# Swapping side chains on a nanobody against a RidA family protein

The surface covered by this nanobody is a patch of strands and adjoining loops on a RidA family protein from Phenylobacterium sp. It offers hydrophobic side chains, exposed backbone and several acidic groups.

Target sequence: MAGRKLATLFIIGTTDGGAAIGGATADAARRVMDNIKRAVEAGGLTMDHLAWVQVFSSNLANHQVFNEVYRSYFKGPLPARAYLGADHLLGEARFEVMGIAVGKGT

Starting nanobody: QVQLQESGGGLVQAGGSLRLSCAASGYTFSIYGTGWYRQAPGKEREFVAAIYILGNTNYADSVKGRFTISRDNAKNTVYLQMNSLKPEDTAVYYCAAQVLLGTLRRYWGQGTQVTVSS

Here is the predicted structure of the unmutated complex.
């Protein structure tokens, strides 16, 4: 069987806004995931069209808090994901998220 | 090892423009983002702008609309175009790169001085 036909490929990347905003870890996770959602929707897709997600975190101890927030953004199965540590993210961000969304164009 | 070499600093009058360059060598396939920080005397180093591997950008509020970060992948070079310069922009400007070698780590250049006279 041939692979699925793709009408739209959307590549996104964003951060939680960094140290200037501050706040609790869960709020930083919501900010970055809201930014991802906004970018995906601007491309005419939904969060459930994400096929691949890359997360970088400046503190791996935050992974459980991030994961609880992260899961709330998906209705269907979770996309494939890599979660990696960073010593410092640019802009003093706590999370940097990027991904590939795949869906049929309109 | 990633090496970052800044250039383009100097003295400029208020309202003028400068373009900073950051040339990267070593492990350039592993760079996930490049940005600029600045440090004025007696102040902490602060974020200015970044461009990430996917081409998206981020700016500090104090420079939005005046500074533009861009990238030339063929030269492994990132640029900071600084327009409408103010005396408050006077600082040493540092290039920083996020490099993925096991984990994502931030590396620094040596810095280049920018002085904006009134």
């Amino acid at each position: 069987m041939a692979g699925r036909k793709l009408a739209t490929l959307f590549i996104i990347g964003t951060t939680d806004g960094g140290a200037a905003i501050g706040g609790a870890t869960a709020d930083a996770a919501r900010r970055v995931m809201d930014n991802i959602k906004r970018a995906v929707e601007a491309g005419g897709l939904t969060m459930d069209h994400l096929a691949w997600v890359q997360v970088f975190s400046s503190n791996l101890a935050n992974h459980q808090v991030f994961n609880e927030v992260y899961r709330s953004y998906f209705k269907g199965p979770l996309p494939a994901r890599a979660y990696l540590g960073a010593d410092h993210l640019l802009g003093e961000a706590r999370f940097e998220v990027m991904g590939i969304a795949v869906g049929k164009g309109t | 090892q990633v090496q970052l070499q800044e250039s383009g600093g100097g003295l400029v009058q208020a309202g003028g423009s400068l373009r900073l360059s950051c040339a990267a060598s070593g492990y350039t396939f592993s760079i996930y983002g490049t940005g600029w920080y600045r440090q004025a005397p007696g102040k902490e180093r602060e974020f200015v702008a970044a461009i990430y591997i996917l081409g998206n950008t981020n700016y500090a509020d104090s420079v939005k609309g005046r500074f533009t970060i861009s990238r030339d992948n063929a030269k492994n070079t990132v640029y900071l175009q600084m327009n409408s310069l103010k005396p408050e922009d006077t600082a040493v400007y540092y290039c920083a790169a996020q490099v993925l070698l096991g984990t994502l780590r931030r590396y620094w250049g040596q810095g280049t001085q920018v002085t904006v006279s009134s």

Numbering is sequential along each chain and follows no antibody scheme. At the start, the binder's CDR1 touched target F56, CDR2 reached target I11 to G13, L90, E96 and M98, and CDR3 ran along the target segment from G85 to E92. Framework residues Y37 and F47 of the binder met the target around G91.

All structures were generated by a model, and all binding effects were predicted from them, with nothing measured. Each variant was built on the current lead, initially the starting nanobody, and its swaps were kept only if it ranked higher.

## 1. Y32S

Binder Y32, in CDR1, rested against target F56. With Y32S, the complex was predicted to be far looser than with the starting design, and no reliable pose emerged. Serine keeps a hydroxyl but loses the ring, so the aromatic contact was probably what mattered.

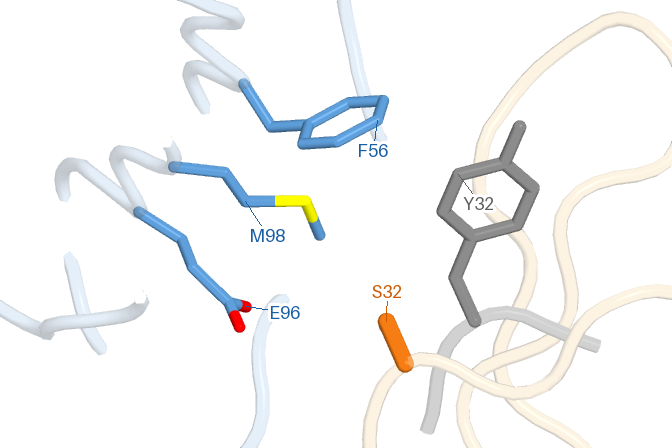
Y32S beside target F56, E96 and M98, with the old side chain gray, the new one orange and target residues blue. In every panel, a dashed line is a polar contact in that particular model; the discussion ignores those that don't recur across predictions.

## 2. N56S and L104R

Binder N56, in CDR2, hydrogen-bonded to the backbone of target G13. Binder L104, in CDR3, packed against target F56 and A86 while its backbone paired with those of G85 and D87. For predicted binding, N56S with L104R was strongly detrimental, leaving the binder's placement uncertain. Arginine may have brought charge into a hydrophobic spot, or serine may have fallen short of G13; the two effects could not be separated.

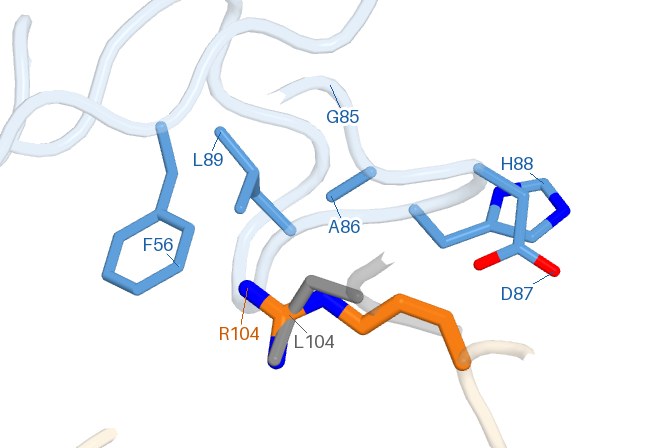
L104R with target F56 and G85 to L89.

## 3. T103H and L104I

In CDR3, binder T103 grazed target G85, next to L104 on target F56 and A86. In the variant with T103H and L104I, modelled recognition was far poorer than in the current lead, with no dependable docking. Isoleucine is as hydrophobic as leucine but branches closer to the backbone, which might have spoiled the fit. The bulkier histidine could equally have been responsible.

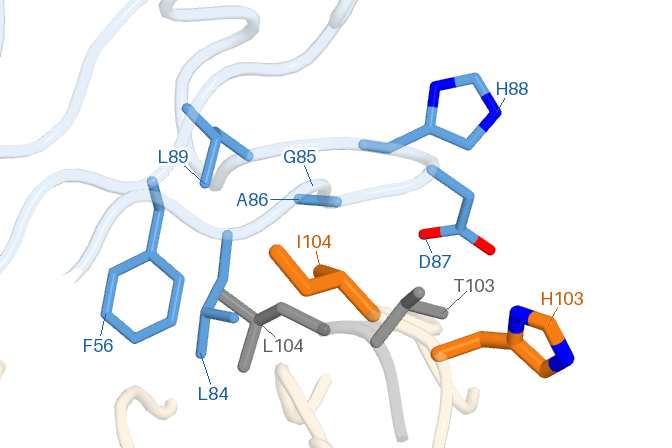
L104I and T103H, laid onto the earlier pose, with target F56 and L84 to L89.

## 4. Y32V and L104M

Binder Y32 and L104 both leaned on target F56. The model estimated that Y32V with L104M greatly diminished binding, and it could not place the binder with confidence. Both replacements were hydrophobic, suggesting that this patch needed a particular shape as well, although neither swap could be blamed individually.

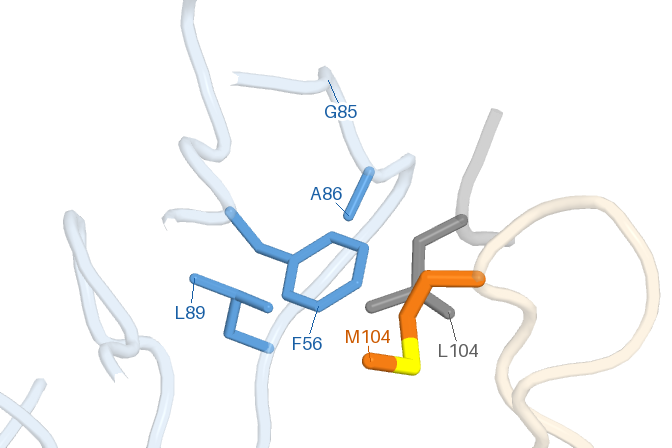
L104M with target F56, G85, A86 and L89.

## 5. L104V and R106K

Binder L104 lay against target F56 and A86. Further along CDR3, R106 formed a salt bridge with target E92, packed against H88 and made a backbone hydrogen bond to D87. Introducing L104V and R106K sharply lowered predicted affinity and yielded no trustworthy complex. Lysine preserved the positive charge, so the shorter valine was a plausible suspect, but this pair alone could not settle it.

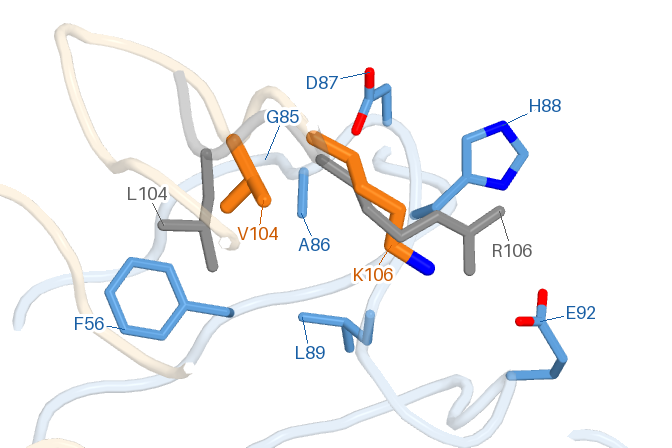
L104V and R106K, laid onto the earlier pose, with target F56, G85 to L89 and E92.

## 6. G35W

Binder G35, in CDR1, only brushed target L90. For this binder, G35W was predicted to hinder binding severely, and no convincing arrangement was found. A light contact does not guarantee spare room: the largest side chain probably crowded L90 or the binder residues surrounding it.

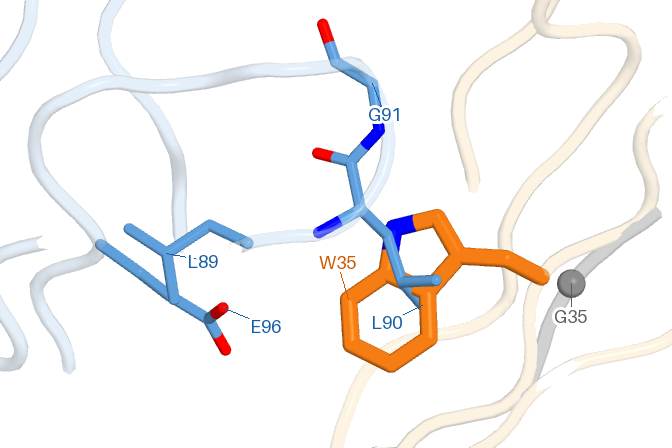
G35W, laid onto the earlier pose, with target L89, L90, G91 and E96.

## 7. T103G

Binder T103 made only a glancing contact with target G85. With T103G alone, the complex was expected to be much looser than with the current lead, and its geometry was unresolved. So small a contact hardly explained this. Glycine may have made CDR3 too flexible beside the backbone pairing of L104.

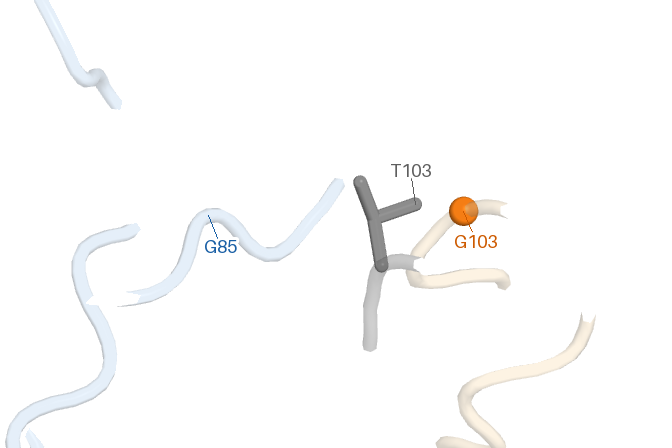
T103G, laid onto the earlier pose, beside target G85.

## 8. A50V

Binder A50, in CDR2, packed against target L90. For computed binding, A50V was highly detrimental, and the model reached no firm pose. Valine adds just two methyl groups, which suggested that alanine already filled the available space.

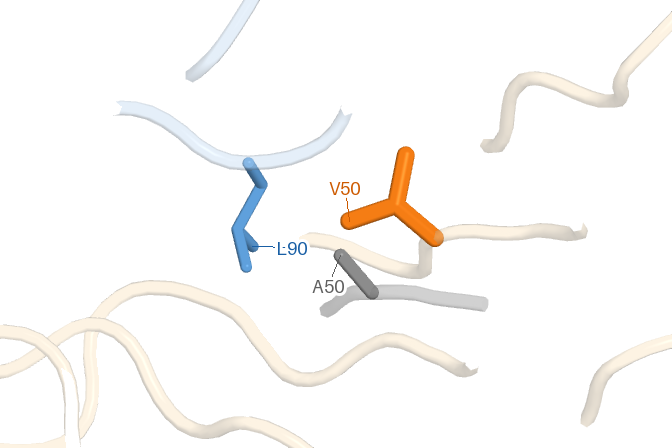
A50V beside target L90.

## 9. L104V

Binder L104, the contact for target F56 and A86, was now changed on its own. In the L104V variant, predicted recognition was far poorer than in the current lead, again without a credible complex. Valine probably could not reach as far as leucine. This swap was therefore enough to account for variant 5, leaving the effect of R106K unknown.

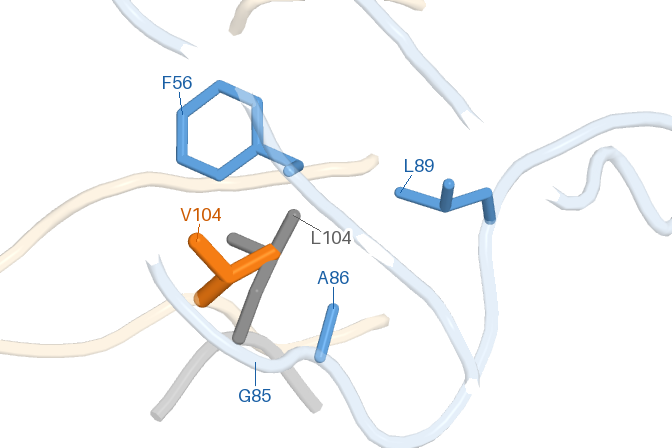
L104V with target F56, G85, A86 and L89.

## 10. L54W

Binder L54, in CDR2, sat against target I11 and I12. The model estimated that L54W boosted binding, and this variant became the current lead. Tryptophan packed against target I11, G13 and M98. Its broad, flat ring probably covered more of the strand surface, helped by the absence of a side chain on G13.

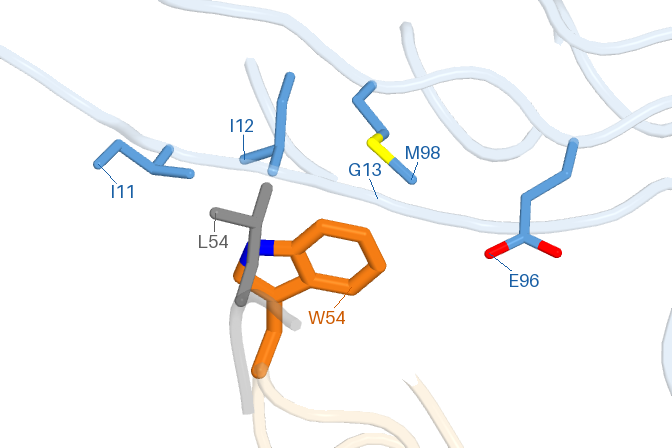
L54W with target I11, I12, G13, E96 and M98.

## 11. Y52K

In the current lead, binder Y52 in CDR2 packed against target T15 and L90. Introducing Y52K lowered predicted affinity drastically, with no secure placement of the binder. Although lysine might have paired with nearby target E96, its flexible chain was probably a poor substitute for a ring against L90.

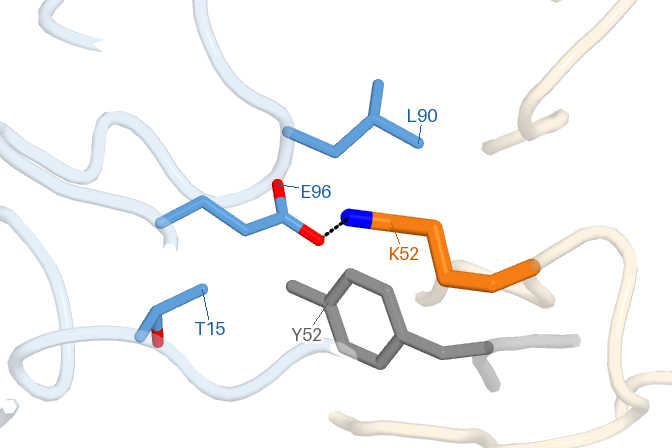
Y52K with target T15, L90 and E96.

## 12. T34S

Binder T34, in CDR1, was in marginal contact with target L90. For this binder, T34S was predicted to help binding, and it joined L54W in the current lead. Serine touched L90 just as lightly, so the contacts did not explain the gain.

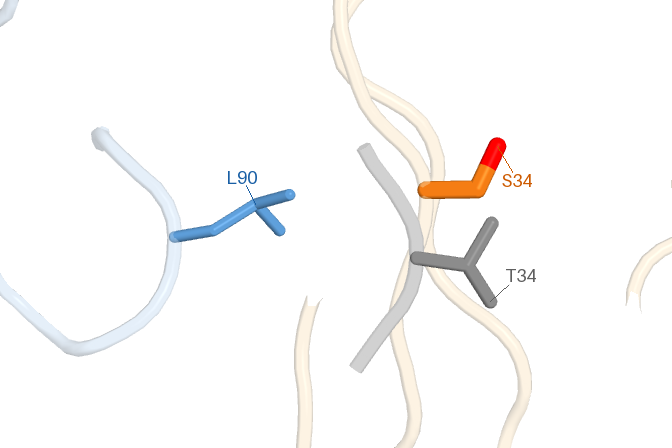
T34S beside target L90.

## 13. L104F

Binder L104 still packed against target F56 and A86 and paired with the backbone of G85 and D87. With L104F, the modelled complex was much looser than with the current lead, and its pose was unreliable. Phenylalanine was probably too large or rigid here. Together with L104V, this pointed to a site closely fitted to leucine.

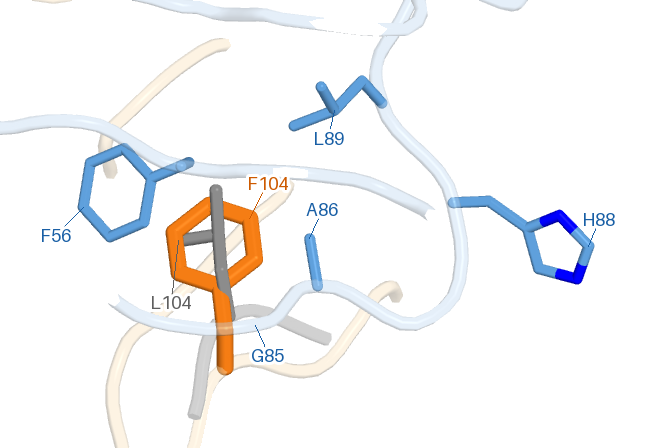
L104F, laid onto the earlier pose, with target F56, G85, A86, H88 and L89.

## 14. T103I and R106F

Binder T103 skimmed target G85, while R106 contacted target D87 and H88 and formed its salt bridge with E92. For predicted binding, T103I with R106F was beneficial, and both swaps entered the current lead.

Isoleucine now packed against G85. Phenylalanine gave up the salt bridge, kept the backbone hydrogen bond to D87, and lay against both H88 and L90. Elsewhere, binder Y37 gained packing on target E92, and binder R105 lost its packing on D87. Added hydrophobic contact may have outweighed the lost charge pair, but neither swap could be credited alone.

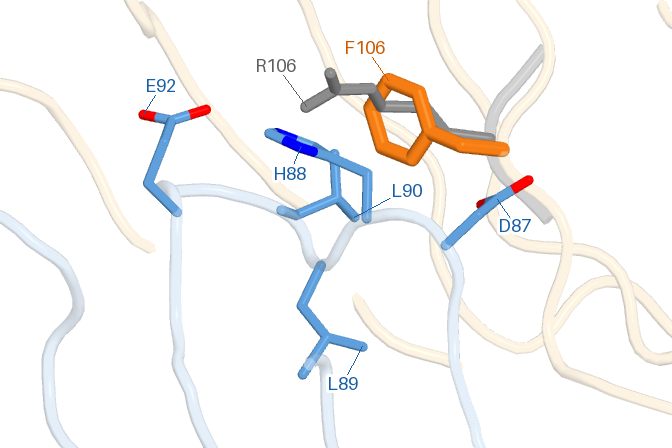
R106F with target D87 to L90 and E92.

## 15. Y52A

Binder Y52 now lay against target T15, L90 and E96. In the Y52A variant, computed recognition was far poorer than in the current lead, and no well-defined complex formed. Cutting the ring back to a methyl group probably left a gap among these three residues.

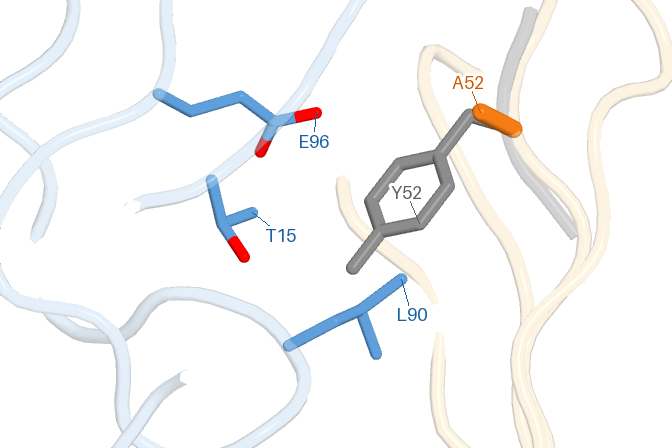
Y52A with target T15, L90 and E96.

## 16. Y52P

The same binder tyrosine, spanning target T15, L90 and E96, was replaced with proline. The model estimated that Y52P diminished binding greatly and offered no dependable pose. Proline may have distorted CDR2, but loss of the aromatic ring was the simplest explanation for all three swaps at this position.

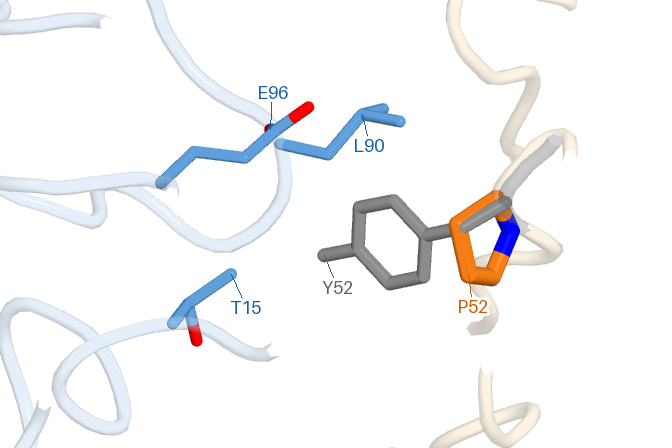
Y52P, laid onto the earlier pose, with target T15, L90 and E96.

## 17. S34P

Binder S34 had only a faint contact with target L90. Introducing S34P steeply lowered expected affinity and left the docking in doubt. Proline lacks a backbone amide hydrogen and restricts backbone angles, so it probably disturbed the binder's local structure.

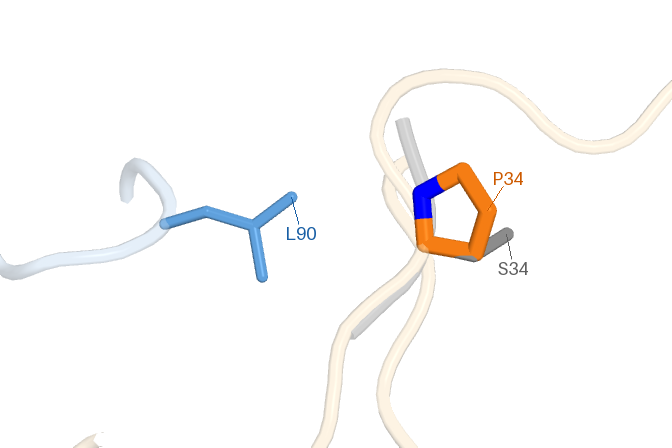
S34P, laid onto the earlier pose, beside target L90.

## What this target wants from a binder

The best design was variant 14, carrying T34S, L54W, T103I and R106F. It had a confidently modelled interface and was predicted to bind far better than the starting nanobody.

Final sequence: QVQLQESGGGLVQAGGSLRLSCAASGYTFSIYGSGWYRQAPGKEREFVAAIYIWGNTNYADSVKGRFTISRDNAKNTVYLQMNSLKPEDTAVYYCAAQVLLGILRFYWGQGTQVTVSS

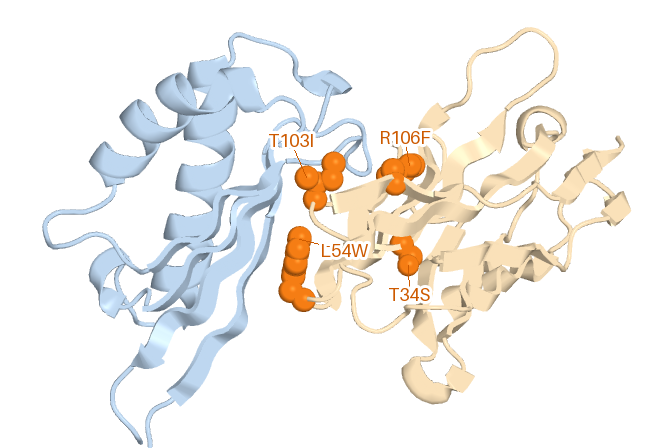
The whole final complex, with the target pale blue, the binder pale orange and side chains that differ from the start as orange spheres.

The predictions favored covering target F56 with binder Y32 and L104, an aromatic ring and a leucine whose backbone paired with target G85 and D87. Around target L90, they favored a ring at binder position 52 and small residues at 34, 35 and 50: serine, glycine and alanine.

Larger hydrophobic side chains were favored at binder position 54 and, as a pair, at 103 and 106. In the final model, W54 spread over target I12 to T14, E96 and M98 and hydrogen-bonded to the G13 backbone, while I103 met target G85 and F106 met H88 and L90. Binder Y37 hydrogen-bonded to target G91 and E92, and Q98 to the L90 backbone and E96, though neither position was varied.

The predictions argued against removing the rings at binder positions 32 and 52, shrinking or enlarging L104, adding bulk at 35 or 50, and placing glycine at 103 or proline at 34.